User: What surface does this antibody Fv cover on its target, a DUF4326 domain-containing protein?

Target: MTAVVNKHTHIKTPNDTYIGRGGKWGNPFVIGKDGDRNEVVRKYRCMITANDKLLADIHELKGRNLVCFCAPKLCHGDILKELADRS

Starting design: VH: QVQLVQSGAEVKKPGASVKVSCKASGYSFDWQFFHWVRQAPGQGLEWMGRILPDEGETKYAPRLQDRVTMTRDTSTSTVYMELSSLRSEDTAVYYCARDDYDDEESDGPMLYWGQGTTVTVSS VL: DVVMTQSPLSLPVTLGQPASISCKSSQSLQLFPNFHMLNWFQQRPGQSPRRLIYKASNLDSGVPDRFSGSGSGTDFTLKISRVEAEDVGVYYCMQSNYEGDTFGQGTRLEIK

In silico complex, binder last:
Amino acid sequence: MTAVVNKHTHIKTPNDTYIGRGGKWGNPFVIGKDGDRNEVVRKYRCMITANDKLLADIHELKGRNLVCFCAPKLCHGDILKELADRS
Amino acid sequence: QVQLVQSGAEVKKPGASVKVSCKASGYSFDWQFFHWVRQAPGQGLEWMGRILPDEGETKYAPRLQDRVTMTRDTSTSTVYMELSSLRSEDTAVYYCARDDYDDEESDGPMLYWGQGTTVTVSS
Amino acid sequence: DVVMTQSPLSLPVTLGQPASISCKSSQSLQLFPNFHMLNWFQQRPGQSPRRLIYKASNLDSGVPDRFSGSGSGTDFTLKISRVEAEDVGVYYCMQSNYEGDTFGQGTRLEIK
Repeated sequence: MTAVVNKHTHIKTPNDTYIGRGGKWGNPFVIGKDGDRNEVVRKYRCMITANDKLLADIHELKGRNLVCFCAPKLCHGDILKELADRS
Repeated sequence: QVQLVQSGAEVKKPGASVKVSCKASGYSFDWQFFHWVRQAPGQGLEWMGRILPDEGETKYAPRLQDRVTMTRDTSTSTVYMELSSLRSEDTAVYYCARDDYDDEESDGPMLYWGQGTTVTVSS
Repeated sequence: DVVMTQSPLSLPVTLGQPASISCKSSQSLQLFPNFHMLNWFQQRPGQSPRRLIYKASNLDSGVPDRFSGSGSGTDFTLKISRVEAEDVGVYYCMQSNYEGDTFGQGTRLEIK
């Protein structure tokens, strides 16, 4: 099962993939500036599902620990987990 | 406060290699991208590549990917850039720069910069 | 590859007057309204570059509010409302994405 983990509390493993900002899977939308949490996550979903290059690579995330700074709060990692588990 | 301190100036002959270091002070070494950017005399900035120290993942500029290697040493909070098969056109100031991605305040690439390292390749 | 093209490449300005620098990308940087992966840097003579603006219009801390950024898609602008002597230097736009980053050629701002 793909998991979303918080970089501040997660004990590093060889099965980790960084999904934070600056990286391939980062969320460019900022809560407060680009909407509330629900709106930011919705914007991320729209962005990622419209990106054929990233979608072609989504399977790389399947079964990994997706390391972010947002878990357990609703975040872009939840979208990535959903997409990866369906791949 | 984040500071990036680079190794000293180098003079090399064509065909040699150079390895430049960038030591980061502060926290979050593993979780921020470091970039290398060079600037030939009188020229603009050229992005060479980046590394994420956590797993050592790299992405290199296509023009340089055959000659550049970026590595890190997490025990000393240091990133390295090695450029091989040096040519006179590789004479430049080489900068390291660090991203500052944090959910709360700062965002975006290359907020912190090193002082630069001059590499001279004499023909 | 994304190509970033700046104009003008040389910008002489009278002290106290406004300045405007254009940056155009070969590909759209817009994913959604008001979101852009475009950054602006200043390099004063003899110094390392300094980031001024990220995401097209967000001013970094400690950057004077006479600087502003705007634009969308492929066309972006850096403005200085009133040029001061300390603004002399070269200005670079930069696109960033997960595949890599690309700088514009630079715009040299000088006091005439």

Model: The heavy chain covers the strand residue Tyr18 and loops bearing Lys7 and Arg21 to Gly23. The light chain lies over Pro28 and Phe29 and reaches the helix carrying Met47. Binder residues are prefixed H: or L:, target residues have no prefix, and numbering is sequential along each chain. All structures and binding effects here are computed predictions, not measurements.

User: What does the mutant with H:Y101D and L:K55M do?

Model: It is predicted to diminish binding, so the starting design stays. H:Tyr101 rests against Arg21 and Gly22, and L:Lys55 hydrogen-bonds to the Pro28 backbone. The mutant has no reliable pose, but losing a ring and a hydrogen-bond donor could explain the result.

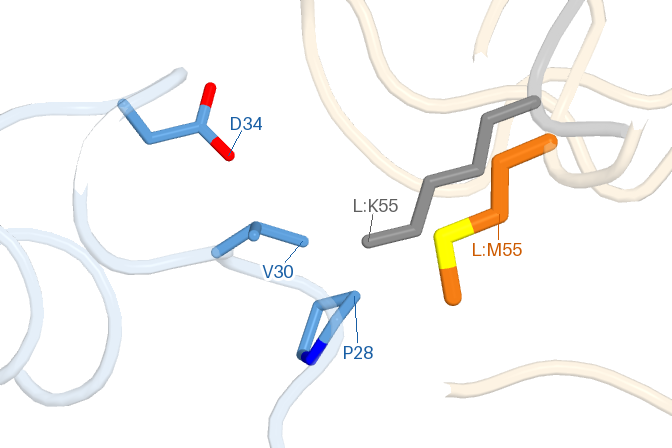
L:K55M is shown near Pro28, Val30 and Asp34, with the old side chain gray, the new one orange and target residues blue. Dashes in these pictures mark polar contacts in a single prediction; some don't hold up in repeat predictions, and the text doesn't count them.

User: What about H:F33M with L:F32L?

Model: A weaker binder is expected, and neither edit is kept. H:Phe33 covers Tyr18, Gly22 and Gly23, while L:Phe32 sits among Phe29, Lys43, Cys46 and Met47. The replacements cannot be placed confidently; both sites may prefer flat rings.

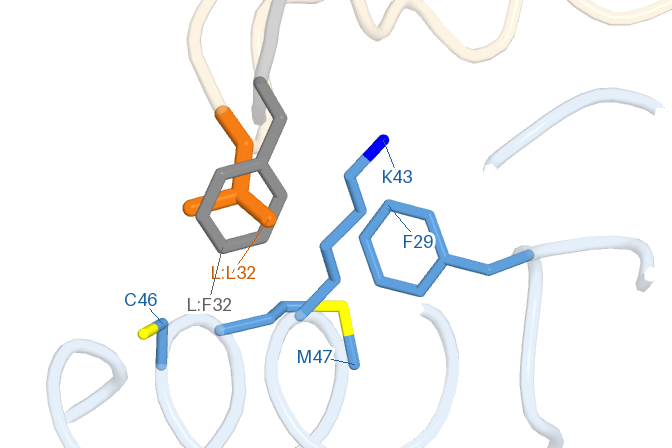
L:F32L is shown with Phe29, Lys43, Cys46 and Met47.

User: And L:F32W with L:E99W?

Model: This pair is predicted to boost binding greatly, giving the best design so far. The pose shifts: L:Trp32 retains only Met47, and L:Trp99, like the glutamate before it, has no stable partner. H:Phe29 and H:Trp31 now reach Lys12, and H:Glu55 hydrogen-bonds to the Tyr18 backbone, while light-chain contacts such as the L:Lys55 bond disappear. The edited residues' own contacts do not explain the gain.

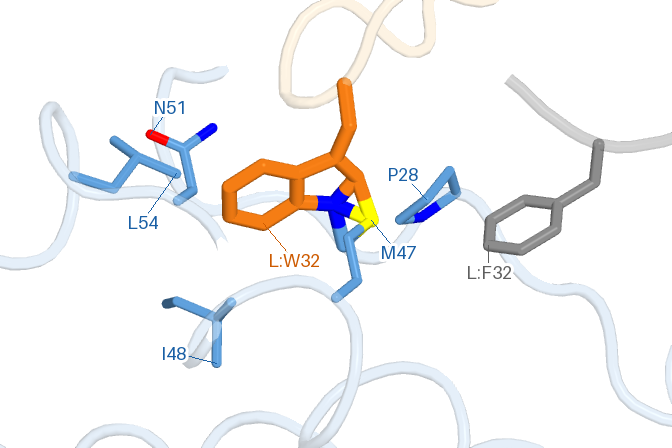
L:F32W is shown with Pro28, Met47, Ile48, Asn51 and Leu54, the old binder overlaid on the new pose.

User: How do H:W31F and H:Q32L fare?

Model: They are expected to make a much weaker binder and are dropped. H:Trp31 spans Lys7, Lys12, Asp16, Tyr18 and Val67, whereas H:Gln32 only grazes Lys7. The new pose is uncertain, but a smaller ring may cover that patch poorly.

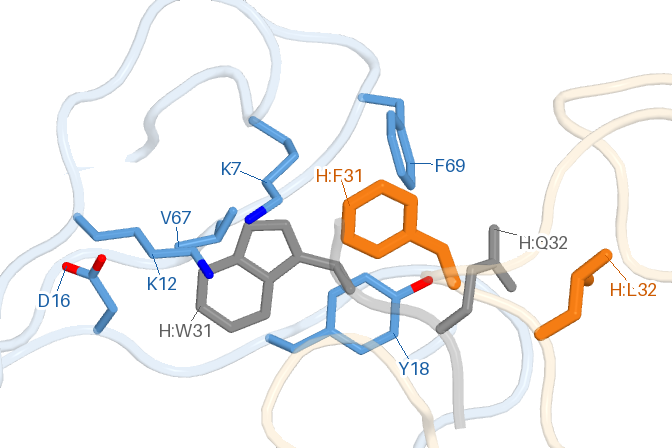
H:W31F and H:Q32L are shown with Lys7, Lys12, Asp16, Tyr18, Val67 and Phe69.

User: What about H:E55D with L:F35A?

Model: These edits are predicted to diminish binding sharply and are not kept. No dependable pose emerges. Aspartate may be too short for the H:Glu55 bond to the Tyr18 backbone, and alanine too small to replace L:Phe35 against Pro28.

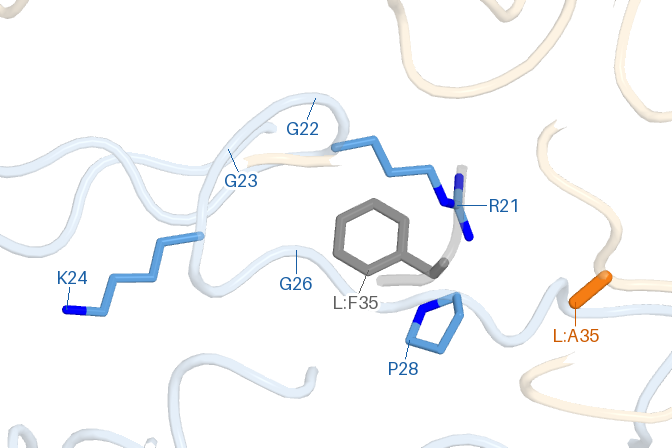
L:F35A is overlaid on the earlier pose, with Arg21, Gly22, Gly23, Lys24, Gly26 and Pro28.

User: And H:E55I with L:F35L?

Model: This mutant is expected to be a stronger binder and becomes the best design so far. H:Ile55 gives up the hydrogen bond and merely brushes Asp16 and Tyr18, but L:Leu35 adds Phe29 to the Pro28 contact. In a shifted pose, L:Leu31 meets Pro28, L:Trp32 reaches Lys43 and L:Lys55 regains its bond, though H:Phe29 loses Lys12. Leucine may let the light chain settle more snugly.

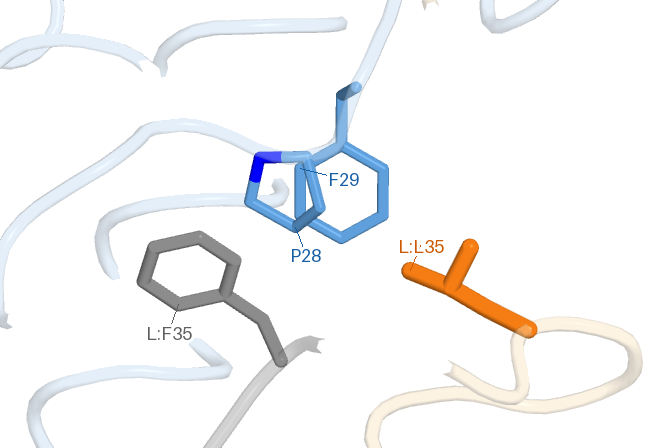
L:F35L is shown with Pro28 and Phe29, the old binder overlaid on the new pose.

User: What do H:F33Y and H:Y101V do?

Model: They are predicted to boost binding, and both carry forward. H:Tyr33 keeps the contacts with Tyr18, Gly22 and Gly23, while H:Val101 holds Arg21 but leaves Gly22. Nearby, H:Asp102 gains Phe69, and H:Asp103 trades a hydrogen bond to His8 for bonds to the Arg21 and Phe69 backbones. The smaller valine may give CDR-H3 room to adjust.

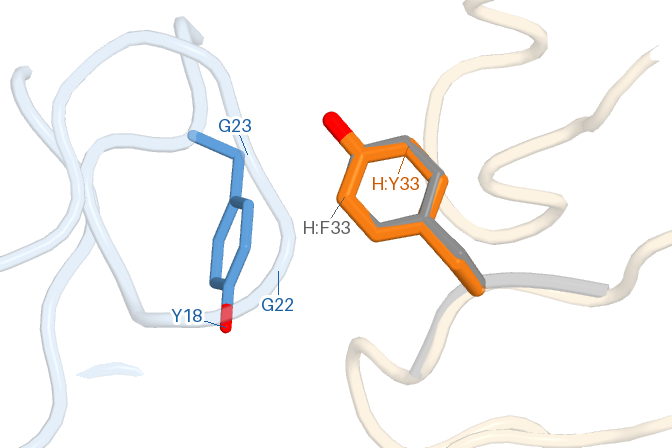
H:F33Y is shown with Tyr18, Gly22 and Gly23.

User: How about H:D30R with L:L35I?

Model: Predicted binding is essentially unchanged, so the best design so far stands. H:Arg30 skims Lys7 as the aspartate does, and L:Ile35 matches leucine against Pro28 and Phe29. H:Asp103 loses its bond to the Arg21 backbone without evident net cost.

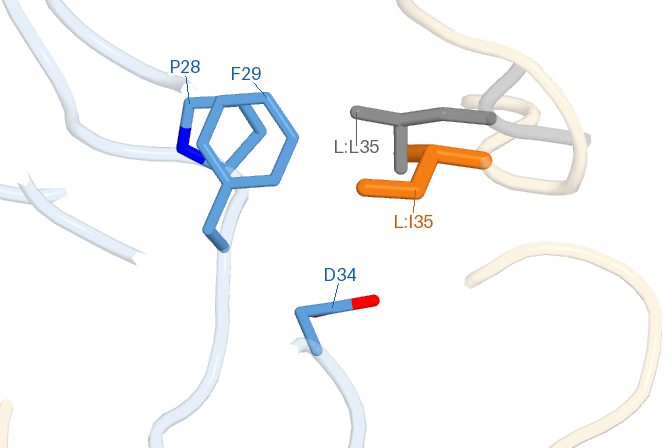
L:L35I is shown with Pro28, Phe29 and Asp34.

User: And H:D103S with H:P109Y?

Model: The mutant is expected to be a weaker binder and is set aside. H:Ser103 keeps its own backbone bond to Arg21 but loses aspartate's bonds to the Arg21 and Phe69 backbones, and H:Asp102 releases both residues. H:Tyr109 reaches Gly22 where proline has no lasting contact, H:Asp102 pairs with Lys7 and H:Glu104 engages Ile31, apparently without compensating.

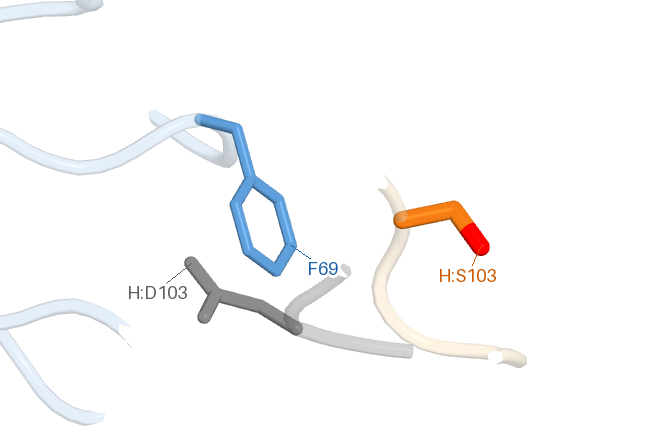
H:D103S is shown with Phe69, the old binder overlaid on the new pose.

User: What if H:D103S comes with H:I55P?

Model: That combination is predicted to diminish binding greatly and is discarded. H:Ser103 now only grazes Arg21, H:Pro55 loses isoleucine's faint contacts, and L:Trp32 leaves Lys43. Proline may distort CDR-H2, compounding the loss of aspartate's hydrogen bonds.

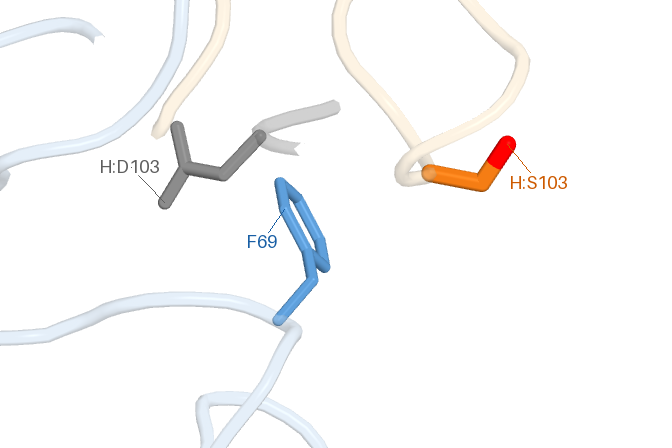
H:D103S appears beside Phe69, with the old binder placed on this mutant's pose.

User: What about L:L35F with L:W99R?

Model: A weaker binder is expected, so neither edit stays. L:Phe35 touches Pro28 but loses Phe29. L:Trp99 lies against Lys53 in the best design so far, whereas arginine finds no steady partner, perhaps because like charges repel.

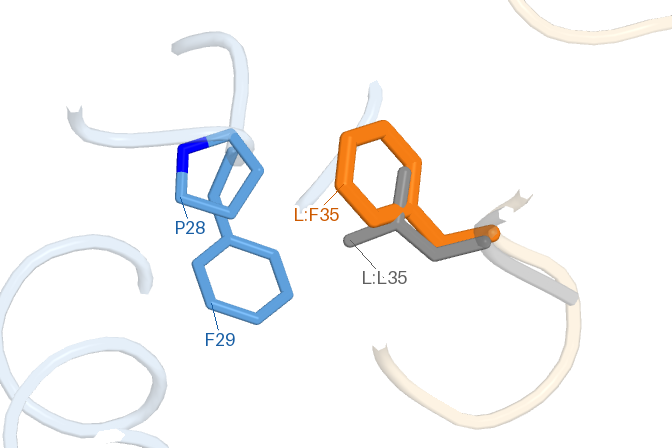
L:L35F is shown with Pro28 and Phe29.

User: How do H:D103Q and H:E104Y fare?

Model: They are predicted to diminish binding markedly and are dropped. H:Gln103 still touches Phe69 but lacks aspartate's hydrogen bonds. H:Tyr104 exchanges a salt bridge with Arg37 for glancing contact with Arg21 and Val30, and the H:Asp107 bridge to Arg21 also goes. This basic patch appears to favor acidic partners.

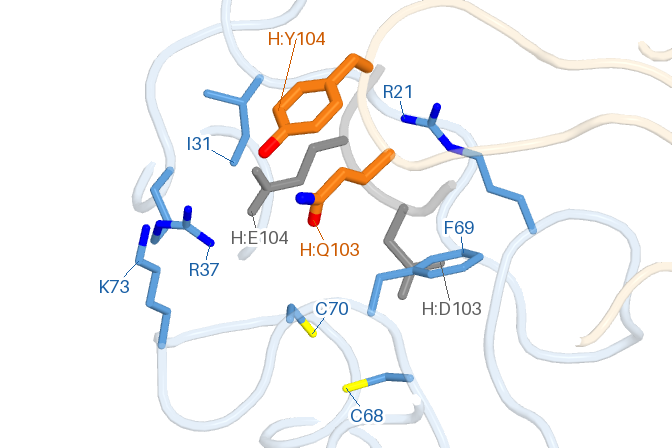
H:D103Q and H:E104Y are shown with Arg21, Ile31, Arg37, Cys68, Phe69, Cys70 and Lys73.

User: And H:E104R with L:Y98W?

Model: This mutant is expected to be a weaker binder and is not kept. The charge reversal removes the Arg37 salt bridge, leaving H:Arg104 brushing Arg21 and Val30, and H:Asp103 loses its bonds to the target backbone. L:Trp98 keeps Lys24 but swaps Leu54 for Gly23. Either edit could be responsible.

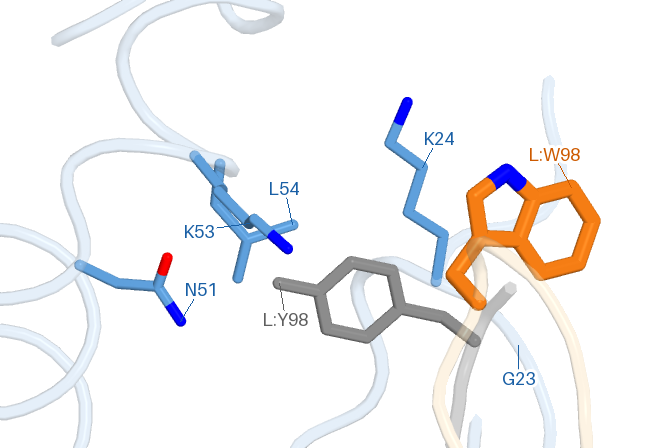
L:Y98W is shown with Gly23, Lys24, Asn51, Lys53 and Leu54.

User: What do H:D107E and L:W32F do?

Model: A much weaker binder is expected, so the best design so far stands. L:Phe32 touches the same residues as tryptophan, but H:Glu107 abandons the Arg21 salt bridge and rests on Val30. H:Asp103 loses its bonds to the target backbone, and H:Glu104 its salt bridge. The longer acid may unsettle CDR-H3, though the smaller ring could also matter.

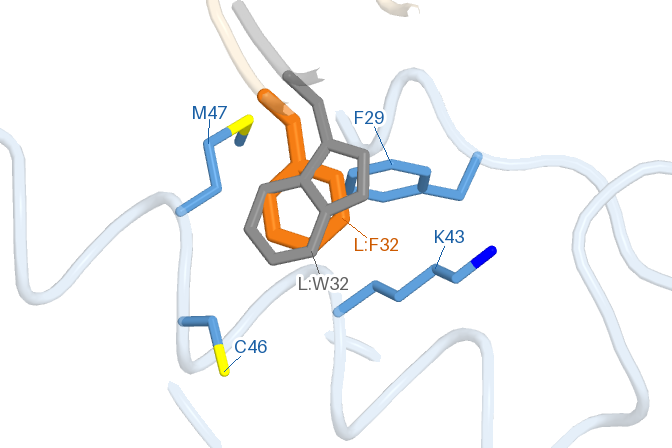
L:W32F is shown with Phe29, Lys43, Cys46 and Met47.

User: How about H:W31M with H:L52I?

Model: The pair is predicted to diminish binding severely and is rejected. H:Trp31 covers Lys7, Lys12, Tyr18 and Val67, with H:Leu52 also against Tyr18. The mutant cannot be placed reliably; methionine's narrower surface or isoleucine's different branching may spoil the fit.

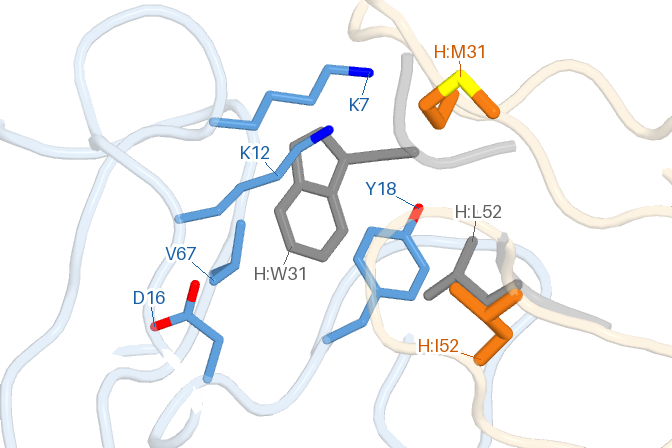
H:W31M and H:L52I are overlaid on the earlier pose, with Lys7, Lys12, Asp16, Tyr18 and Val67.

User: Which design ranks highest overall?

Model: The one carrying H:F33Y, H:E55I, H:Y101V, L:F32W, L:F35L and L:E99W. It is expected to be a much stronger binder than the start, and its interface is modelled with confidence.

Its sequence: VH: QVQLVQSGAEVKKPGASVKVSCKASGYSFDWQYFHWVRQAPGQGLEWMGRILPDIGETKYAPRLQDRVTMTRDTSTSTVYMELSSLRSEDTAVYYCARDDVDDEESDGPMLYWGQGTTVTVSS VL: DVVMTQSPLSLPVTLGQPASISCKSSQSLQLWPNLHMLNWFQQRPGQSPRRLIYKASNLDSGVPDRFSGSGSGTDFTLKISRVEAEDVGVYYCMQSNYWGDTFGQGTRLEIK

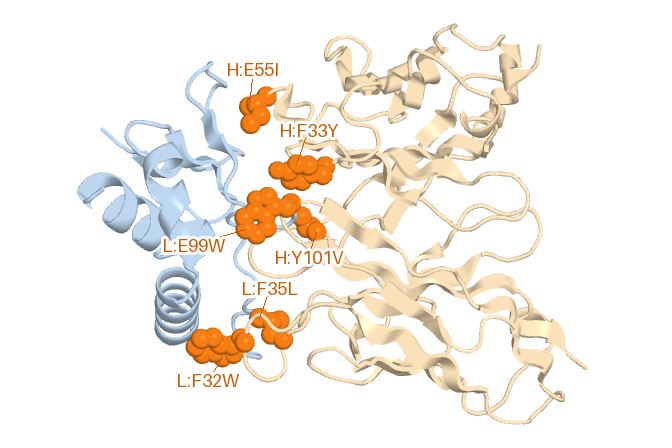
The whole complex is shown with the target pale blue, the binder pale orange and side chains that differ from the start as orange spheres.

User: What does this target want from a binder?

Model: Since the edits come in pairs, individual preferences are inferences. Around Tyr18, the predictions favor the broad ring of H:Trp31, an aromatic such as H:Tyr33, and hydrophobic H:Leu52. Facing Arg21, Arg37 and Phe69, they favor compact H:Val101 and an acidic loop with H:Asp103, H:Glu104 and H:Asp107. On the light chain, they favor L:Trp32 against the Met47 helix, L:Leu35 or isoleucine over Pro28 and Phe29, L:Lys55 as a hydrogen-bond donor, and the rings of L:Tyr98 and L:Trp99 along target lysines.

They argue against shrinking the tryptophans, cutting L:Leu35 down to alanine, replacing H:Ile55 with proline, and neutralizing, reversing or lengthening those CDR-H3 acids.